Substitutions in a nanobody against molybdopterin-guanine dinucleotide biosynthesis protein B

The target was molybdopterin-guanine dinucleotide biosynthesis protein B from Rhodospirillales.

Target sequence: MRIIGIVGPSGSGKTSLLKLLIPELARRGLRVATVKHSHHGAQPDGPGDPGFEARAAGAVASLVAGPERWIKVCQESVGDEPSLNDVLARLTGADLVLIEGFKRYPHPKIEVHRPSHGRDPLWPTDASVVAVASDAPSLSGLDRPLLALGDIGAVADFLLTHCGFA

Starting nanobody, numbered sequentially along the chain: QVKLQQSGGGLVQPGGSLRLSCAASESISRFNAMGWYRQAPGNQRELVATIFRGGTANYADSVKGRFTISRDNAKNTVYLQMNNLEPGDTAVYYCNLGLTTRRGRYKGYWGQGTQVTVSS

Co-folded model of the target and the binder:
């Protein structure tokens, strides 16, 4: 199982990139999973739902199984937030994991950068950024691959090579 | 087209050292990324180390502190110095040199592979 991070500020186009990248990687025969680190918690259900009520009553976990999918929610103690390795260990059946967040971990990352947004890029100070996807035709001082943000084939080509699939 | 010729490798005891070489048929200053990958029997190919055109290197956690990637632009050669080798380092090692075209496409070139065997 290979991993790659997608990083960049809010509004840089990370979500749009992921929406195009996942089906392209799947079309190339990869089973793709995603990880997202949320600073606001993970709450897929609410009051009235059976799993929510069970956890509110003190259950350490709940699992709701359906005909096409299932959802497991585990309660963690405050301050016992899982590491990236803990989260990855819970994923099975994937060839590639696309990671949003966990940016302080040293895993390889693609940075999404749009110079017109005025945000400082990460790559000058972060060696784990292995390529930059941008709408600019060039980036001053860039010493690693530049990928056209609007060309999903180029991003997928890079990922397959970098992760060792191609 | 670009051709990559690998050399080095062989059989060593645990704790030993090897230096892998990857000689390119063209100037290596053209490439945005240069790297070493390895594939053990029954496993998928995995990244070992990369070096960018500007000299910044990145390493897999399993080799940090033991392996060093470098390059010699005058010889058009990329190197992997492997120290304190362990049986888990046994694999076929491949170099890859890649560049981004003016249209933003990524193109990579593979060496033929070099066997490294660390026997107890």
């Amino acid at each position: 199982m290979r991993i790659i991070g997608i990083v960049g500020p809010s509004g840089s186009g990370k979500t749009s990139l992921l929406k195009l990248l996942i089906p392209e990687l799947a079309r190339r025969g990869l089973r793709v999973a995603t990880v997202k680190h949320s600073h606001h918690g993970a709450q897929p259900d609410g009051p009235g739902d059976p799993g929510f009520e069970a956890r509110a009553a003190g259950a350490v976990a709940s699992l709701v199984a359906g005909p096409e999918r299932w959802i497991k929610v585990c309660q963690e103690s405050v301050g016992d937030e899982p590491s990236l390795n803990d989260v990855l260990a819970r994923l099975t059946g994937a060839d590639l994991v696309l990671i949003e967040g966990f940016k302080r971990y040293p895993h390889p990352k693609i940075e999404v950068h749009r110079p017109s947004h005025g945000r400082d890029p990460l790559w000058p100070t972060d060696a784990s950024v292995v390529a930059v996807a941008s709408d600019a035709p060039s980036l001053s001082g860039l010493d690693r691959p530049l990928l056209a943000l609007g060309d999903i084939g180029a991003v997928a080509d890079f990922l397959l090579t970098h992760c060792g699939f191609a | 087209q670009v051709k990559l010729q690998q050399s080095g490798g062989g059989l060593v005891q645990p704790g030993g050292s090897l230096r892998l070489s990857c000689a390119a048929s063209e100037s290596i200053s053209r490439f945005n990324a240069m790297g070493w990958y390895r594939q053990a029997p029954g496993n998928q190919r995995e990244l070992v180390a990369t070096i960018f055109r500007g000299g910044t290197a990145n390493y897999a956690d399993s080799v940090k502190g033991r392996f060093t990637i470098s390059r010699d632009n005058a010889k058009n050669t990329v190197y992997l110095q492997m120290n304190n080798l362990e049986p888990g380092d046994t694999a076929v090692y491949y170099c890859n040199l890649g560049l981004t075209t003016r249209r933003g496409r990524y193109k990579g070139y593979w060496g033929q592979g070099t066997q490294v065997t660390v026997s107890s």

The structures and effects on binding you will see are a model's predictions, presumably reasonable guesses, and none was measured.

Carrying F52M+G54D, the binder in trial 1 was predicted to be far weaker than the starting design. Both positions lie in the nanobody's CDR2 loop. F52 had rested its ring against target V130, D143 and R144, while G54 just grazed D143. Afterward, the model could not place the binder reliably. An aspartate next to target D143 might have been repelled, or methionine might have fitted poorly, but this trial could not separate the two.

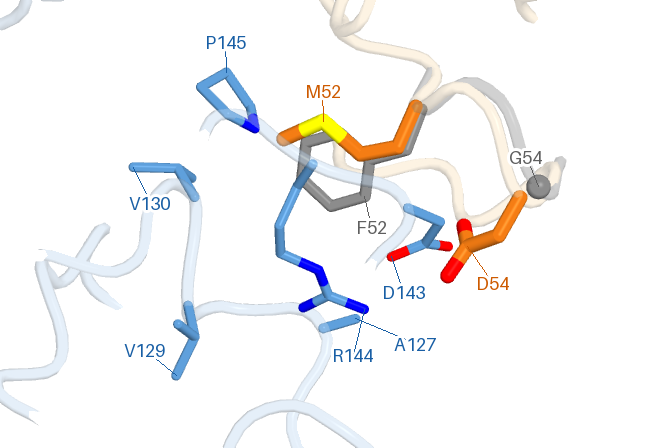
F52M+G54D overlaid on the earlier pose near target V130, D143 and R144, with old side chains gray, new ones orange and target residues blue. Only one of the repeated predictions is pictured each time, with dashes for its possible hydrogen bonds; only those that persist from model to model count as bonds in the text.

In trial 2, Y106G sharply reduced predicted binding. This CDR3 tyrosine had lain against target P145, F158 and T161, a largely nonpolar surface that suits an aromatic ring. With glycine there, no dependable complex emerged. Removing the side chain probably cost that packing and may also have loosened the loop.

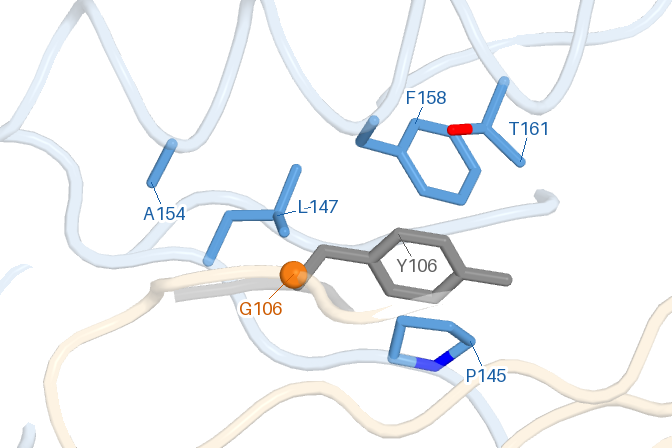
Y106G overlaid on the earlier pose, beside target P145, F158 and T161.

The model's output for F52Y, in trial 3, was severely impaired binding. Tyrosine added just one hydroxyl to the ring that had met target V130, D143 and R144, yet the binder's placement became uncertain. Perhaps a polar group fixed at the tip of a rigid ring found neither room nor a hydrogen-bond partner.

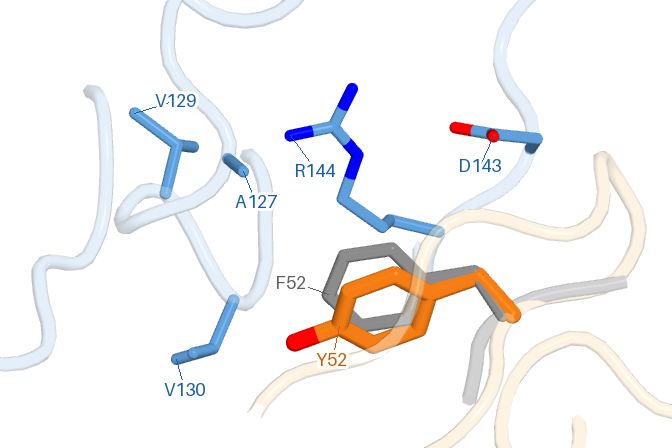
F52Y with target A127, V130, D143 and R144.

With F52M+T100Y, the binder in trial 4 was expected to be much weaker than the starting design. T100, in CDR3, had touched target L146 and hydrogen-bonded to its backbone. The variant gave no trustworthy contacts to compare. Tyrosine may have been too large to sit so near the target's main chain, although F52M, shared with trial 1, could also have been responsible.

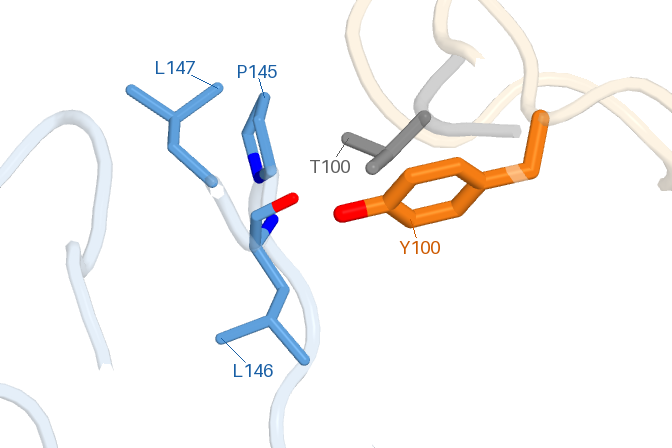
T100Y superimposed on the earlier pose, with target P145, L146 and L147.

In trial 5, N58F+Y106F greatly lowered computed binding. N58, in CDR2, had made a hydrogen bond to the backbone of target A127, which a phenylalanine side chain cannot do. Binder position 106 kept the ring that had met target P145, F158 and T161, but lost its hydroxyl. The model found no convincing arrangement, and either loss of a polar group might have mattered.

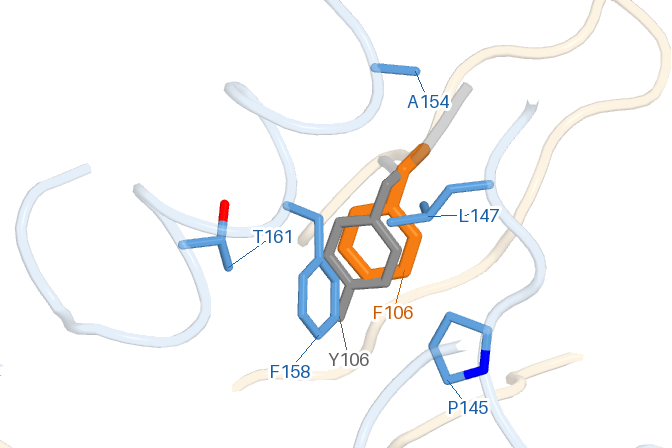
Y106F placed on the earlier pose, near target P145, L147 and F158.

For G108S, in trial 6, the model returned improved binding. This CDR3 glycine had made no lasting contact, and the serine only brushed target T161. Nearby, however, binder Y106 gained packing against target L147. Serine allows fewer backbone conformations than glycine, so it may have steadied the loop in a useful shape. This variant became the best design so far.

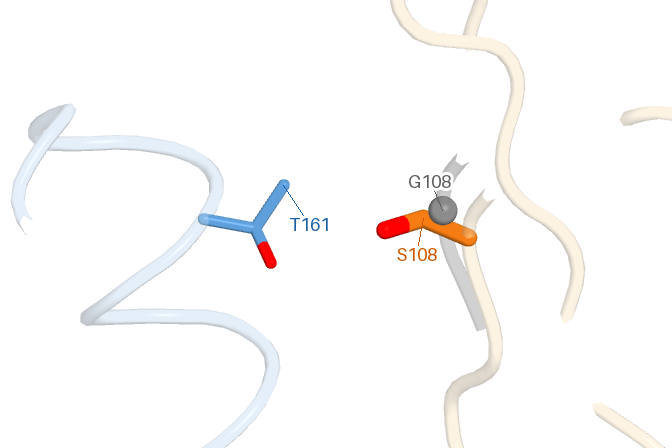
G108S beside target T161.

Carrying F52Y+G54D on top of G108S, the binder in trial 7 was predicted to be far weaker than the best design so far. The packing of F52 on target V130, D143 and R144 gave way to an unresolved interface. F52Y had already been damaging alone, so I cannot say whether bringing an aspartate toward target D143 added to the harm.

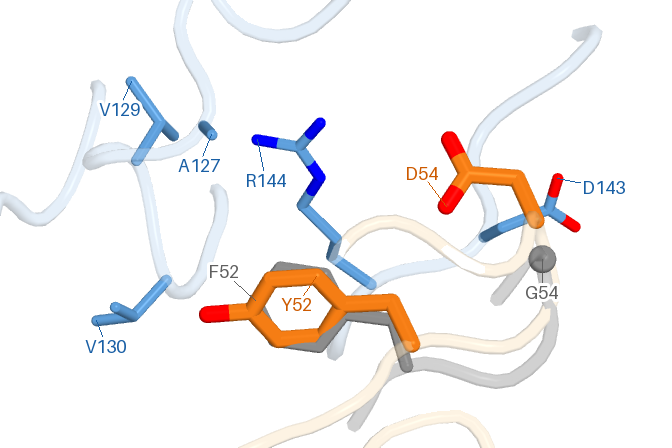
F52Y+G54D with target V130, D143 and R144.

In trial 8, N58I+S108Y cut modelled binding heavily, leaving no reliable binding geometry. Isoleucine could not supply the hydrogen bond from binder N58 to the backbone of target A127. Tyrosine, meanwhile, put a large ring where serine had lightly touched target T161. A missing bond, crowding or both could account for the result.

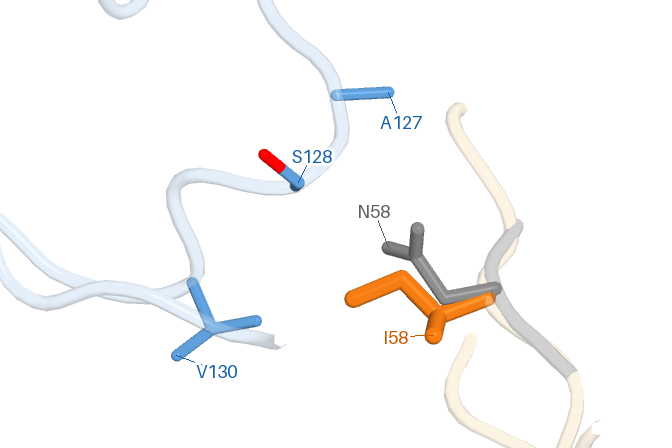
N58I overlaid on the earlier pose, near target A127, S128 and V130.

The prediction for M34V+T100S, in trial 9, was improved binding. Binder position 34, in CDR1, had no persistent target contact before or after. S100 kept threonine's packing on target L146 and the hydrogen bond to its backbone, and added packing on target P145, while binder T56 lost its packing on target A127. The smaller serine may have let CDR3 settle closer, but valine could have helped from within the nanobody. Both substitutions were carried forward.

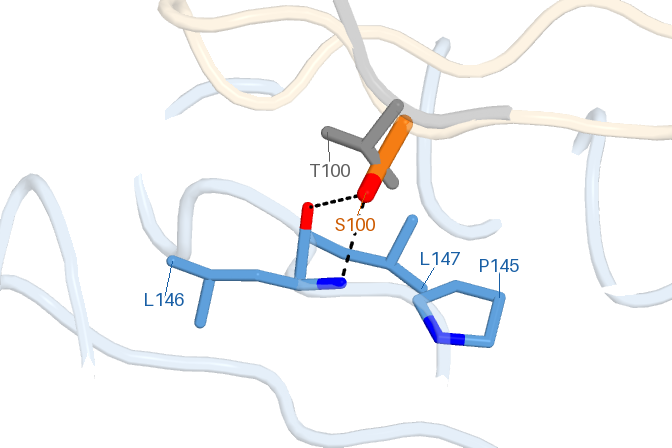
T100S with target P145, L146 and L147.

With F52L+R53F, the binder in trial 10 was expected to be weaker than the best design so far. F52 had reached target A127, V130, D143 and R144, whereas leucine retained only R144. Binder R53 had packed against target D143 and shared a backbone-to-backbone hydrogen bond with it, but phenylalanine scarcely reached it. CDR2 seemed to have loosened its hold, and new packing between binder W110 and target A166 did not compensate.

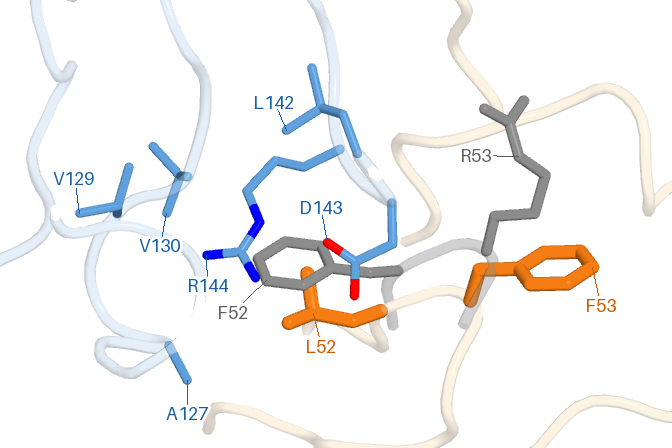
F52L+R53F near target A127, V130, D143 and R144.

In trial 11, N32S+G104R strongly reduced predicted binding. N32, in CDR1, had leaned on target R144 and P145, and G104, in CDR3, had formed a main-chain hydrogen bond with target A148. The variant could not be positioned with confidence. Arginine may have crowded this close approach or disfavored a turn that glycine allowed, and the shorter serine may have given up packing.

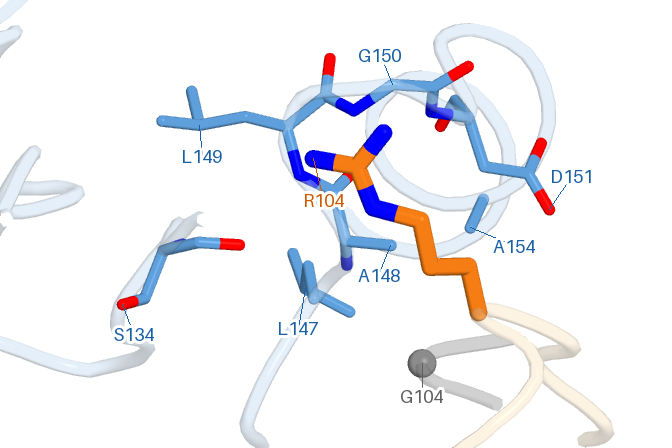
G104R superimposed on the earlier pose, with target L147, A148 and D151.

The model's output for R103S, in a sense of timing, has to wait one step: trial 12 was N58L+Y106F, with greatly impaired predicted binding. N58 had touched target A127 and bonded to its backbone, while Y106 had covered target P145, L147, D157 and F158. No credible complex remained. As in trial 5, two polar groups were removed together, so their effects could not be told apart.

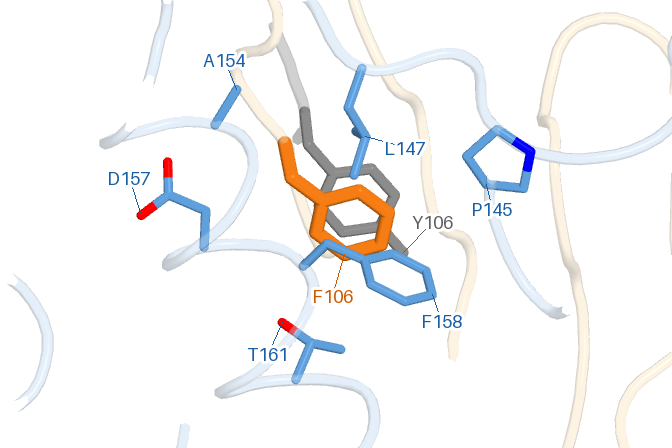
Y106F overlaid on the earlier pose, beside target P145, L147, D157 and F158.

Carrying R103S, the binder in trial 13 was predicted to bind about as well as the best design so far. Arginine and serine at this CDR3 position both merely skimmed target A148, suggesting that the long, charged side chain contributed little. The substitution was not kept.

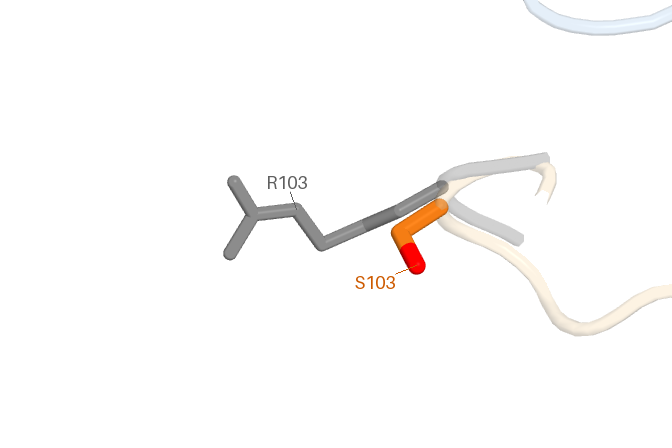
R103S, with no target residue near enough to be drawn.

In trial 14, T56S+R105M lowered computed binding drastically, and the binder's position became doubtful. T56, in CDR2, had only grazed target A127, and R105, in CDR3, had lightly touched target D151 and A154. Such faint contacts do not explain so large a loss. In the starting design, though, R105 had formed salt bridges with target D151 and D157, so its positive charge may still have mattered.

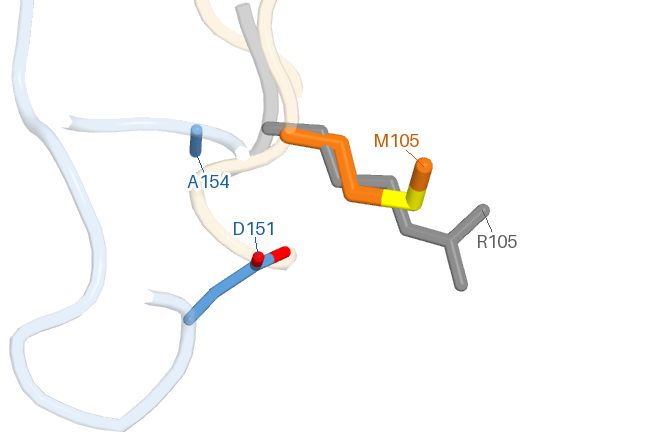
R105M placed on the earlier pose, near target D151 and A154.

For N32Q+L99Y, in trial 15, the model indicated improved binding. Glutamine met target R144 and P145 as asparagine had, and CDR3 position 99 made no consistent contact either way. The differences appeared in the nanobody's framework. Y37 gained a hydrogen bond to the backbone of target H162 and traded packing on target T161 for G164. Binder W110 replaced R45 in bonding to the backbone of target A166, and binder Q44 lost its packing on target F165. The pair may have shifted how the nanobody sat, though the local contacts do not show how. Both substitutions were retained.

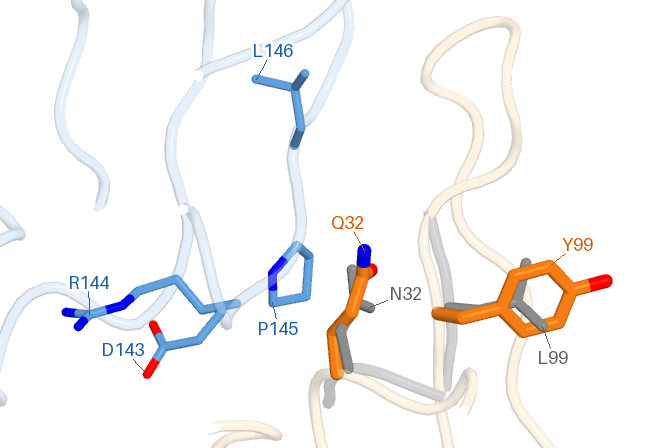
N32Q+L99Y with target D143, R144, P145 and L146.

With N96D+Y106F, the binder in trial 16 was expected to be far weaker than the best design so far. N96, at the base of CDR3, had just reached target T161, and Y106 had spanned target P145, L147, D157, F158 and T161. The new interface could not be resolved. Y106F had now featured in three large losses, which cast suspicion on the missing hydroxyl, but the new negative charge could also have hurt.

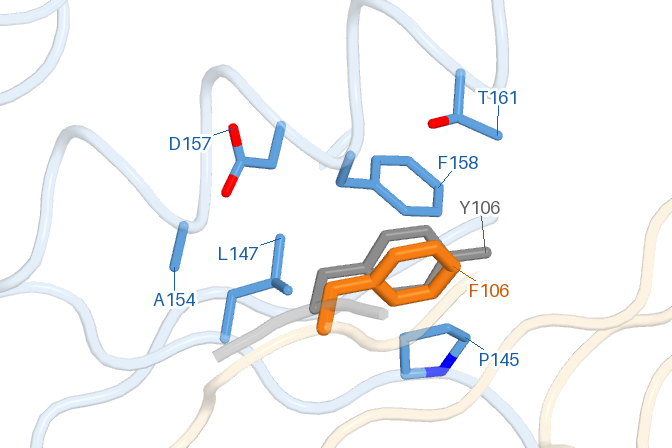
Y106F superimposed on the earlier pose, with target P145, D157, F158 and T161.

In trial 17, F52R left predicted binding essentially unchanged. Arginine kept the packing on target D143 and R144, lost that on A127 and V130, and brought its positive charge close to that of R144. The hydrogen bonds from binder R53 to target D143 and from binder N58 to target A127 also disappeared. These contacts do not explain the tolerance, though a long, flexible side chain may have adapted to the site. F52 was kept.

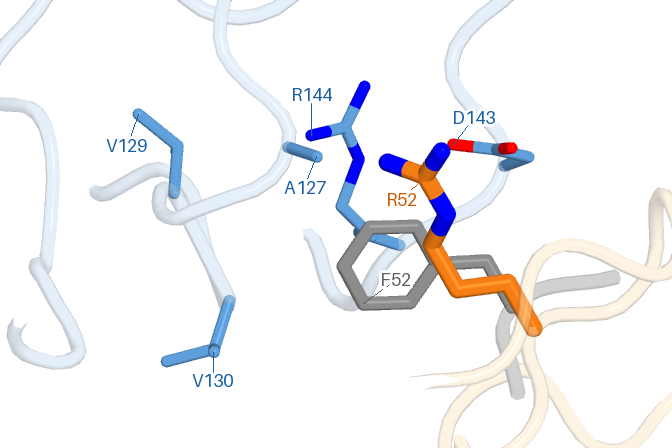
F52R near target A127, V130, D143 and R144.

The best design overall came from trial 15. It carried N32Q+M34V+L99Y+T100S+G108S and was predicted to bind far better than the starting nanobody, with a confidently modelled interface.

Final sequence: QVKLQQSGGGLVQPGGSLRLSCAASESISRFQAVGWYRQAPGNQRELVATIFRGGTANYADSVKGRFTISRDNAKNTVYLQMNNLEPGDTAVYYCNLGYSTRRGRYKSYWGQGTQVTVSS

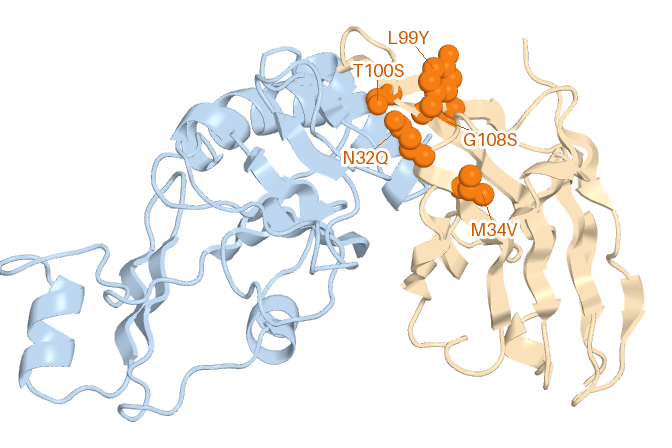
The whole final complex, with the target pale blue, the binder pale orange and side chains that differ from the start as orange spheres.

So what did this target want from a binder? In CDR3, the predictions favored tyrosine at 106, spread over the target patch around P145, L147 and F158. They favored small residues near the target's backbone, with S100 bonding to target L146 and G104 to target A148, and a positive R105 facing target D151. Serine at 108 was the only improvement isolated as a single substitution, since V34 with S100, and Q32 with Y99, arrived in pairs.

In CDR2, the favored design had F52 against target V130, D143 and R144, the backbone of R53 paired with target D143, and a polar N58 bonding to target A127. Arginine's showing at 52 suggested that a ring was not essential there. In CDR1, Q32 and A33 covered target P145, while framework residues Y37, R45, L47 and W110, never varied, held the target's C-terminal stretch.

The predictions argued most directly against tyrosine at binder position 52 and glycine at 106. With less certainty, because each came with another substitution, they also disfavored methionine or leucine at 52, aspartate at 54 or 96, hydrophobic residues at 58, bulky side chains at 100, 104 or 108, and removing the charge of R105 or the hydroxyl of Y106.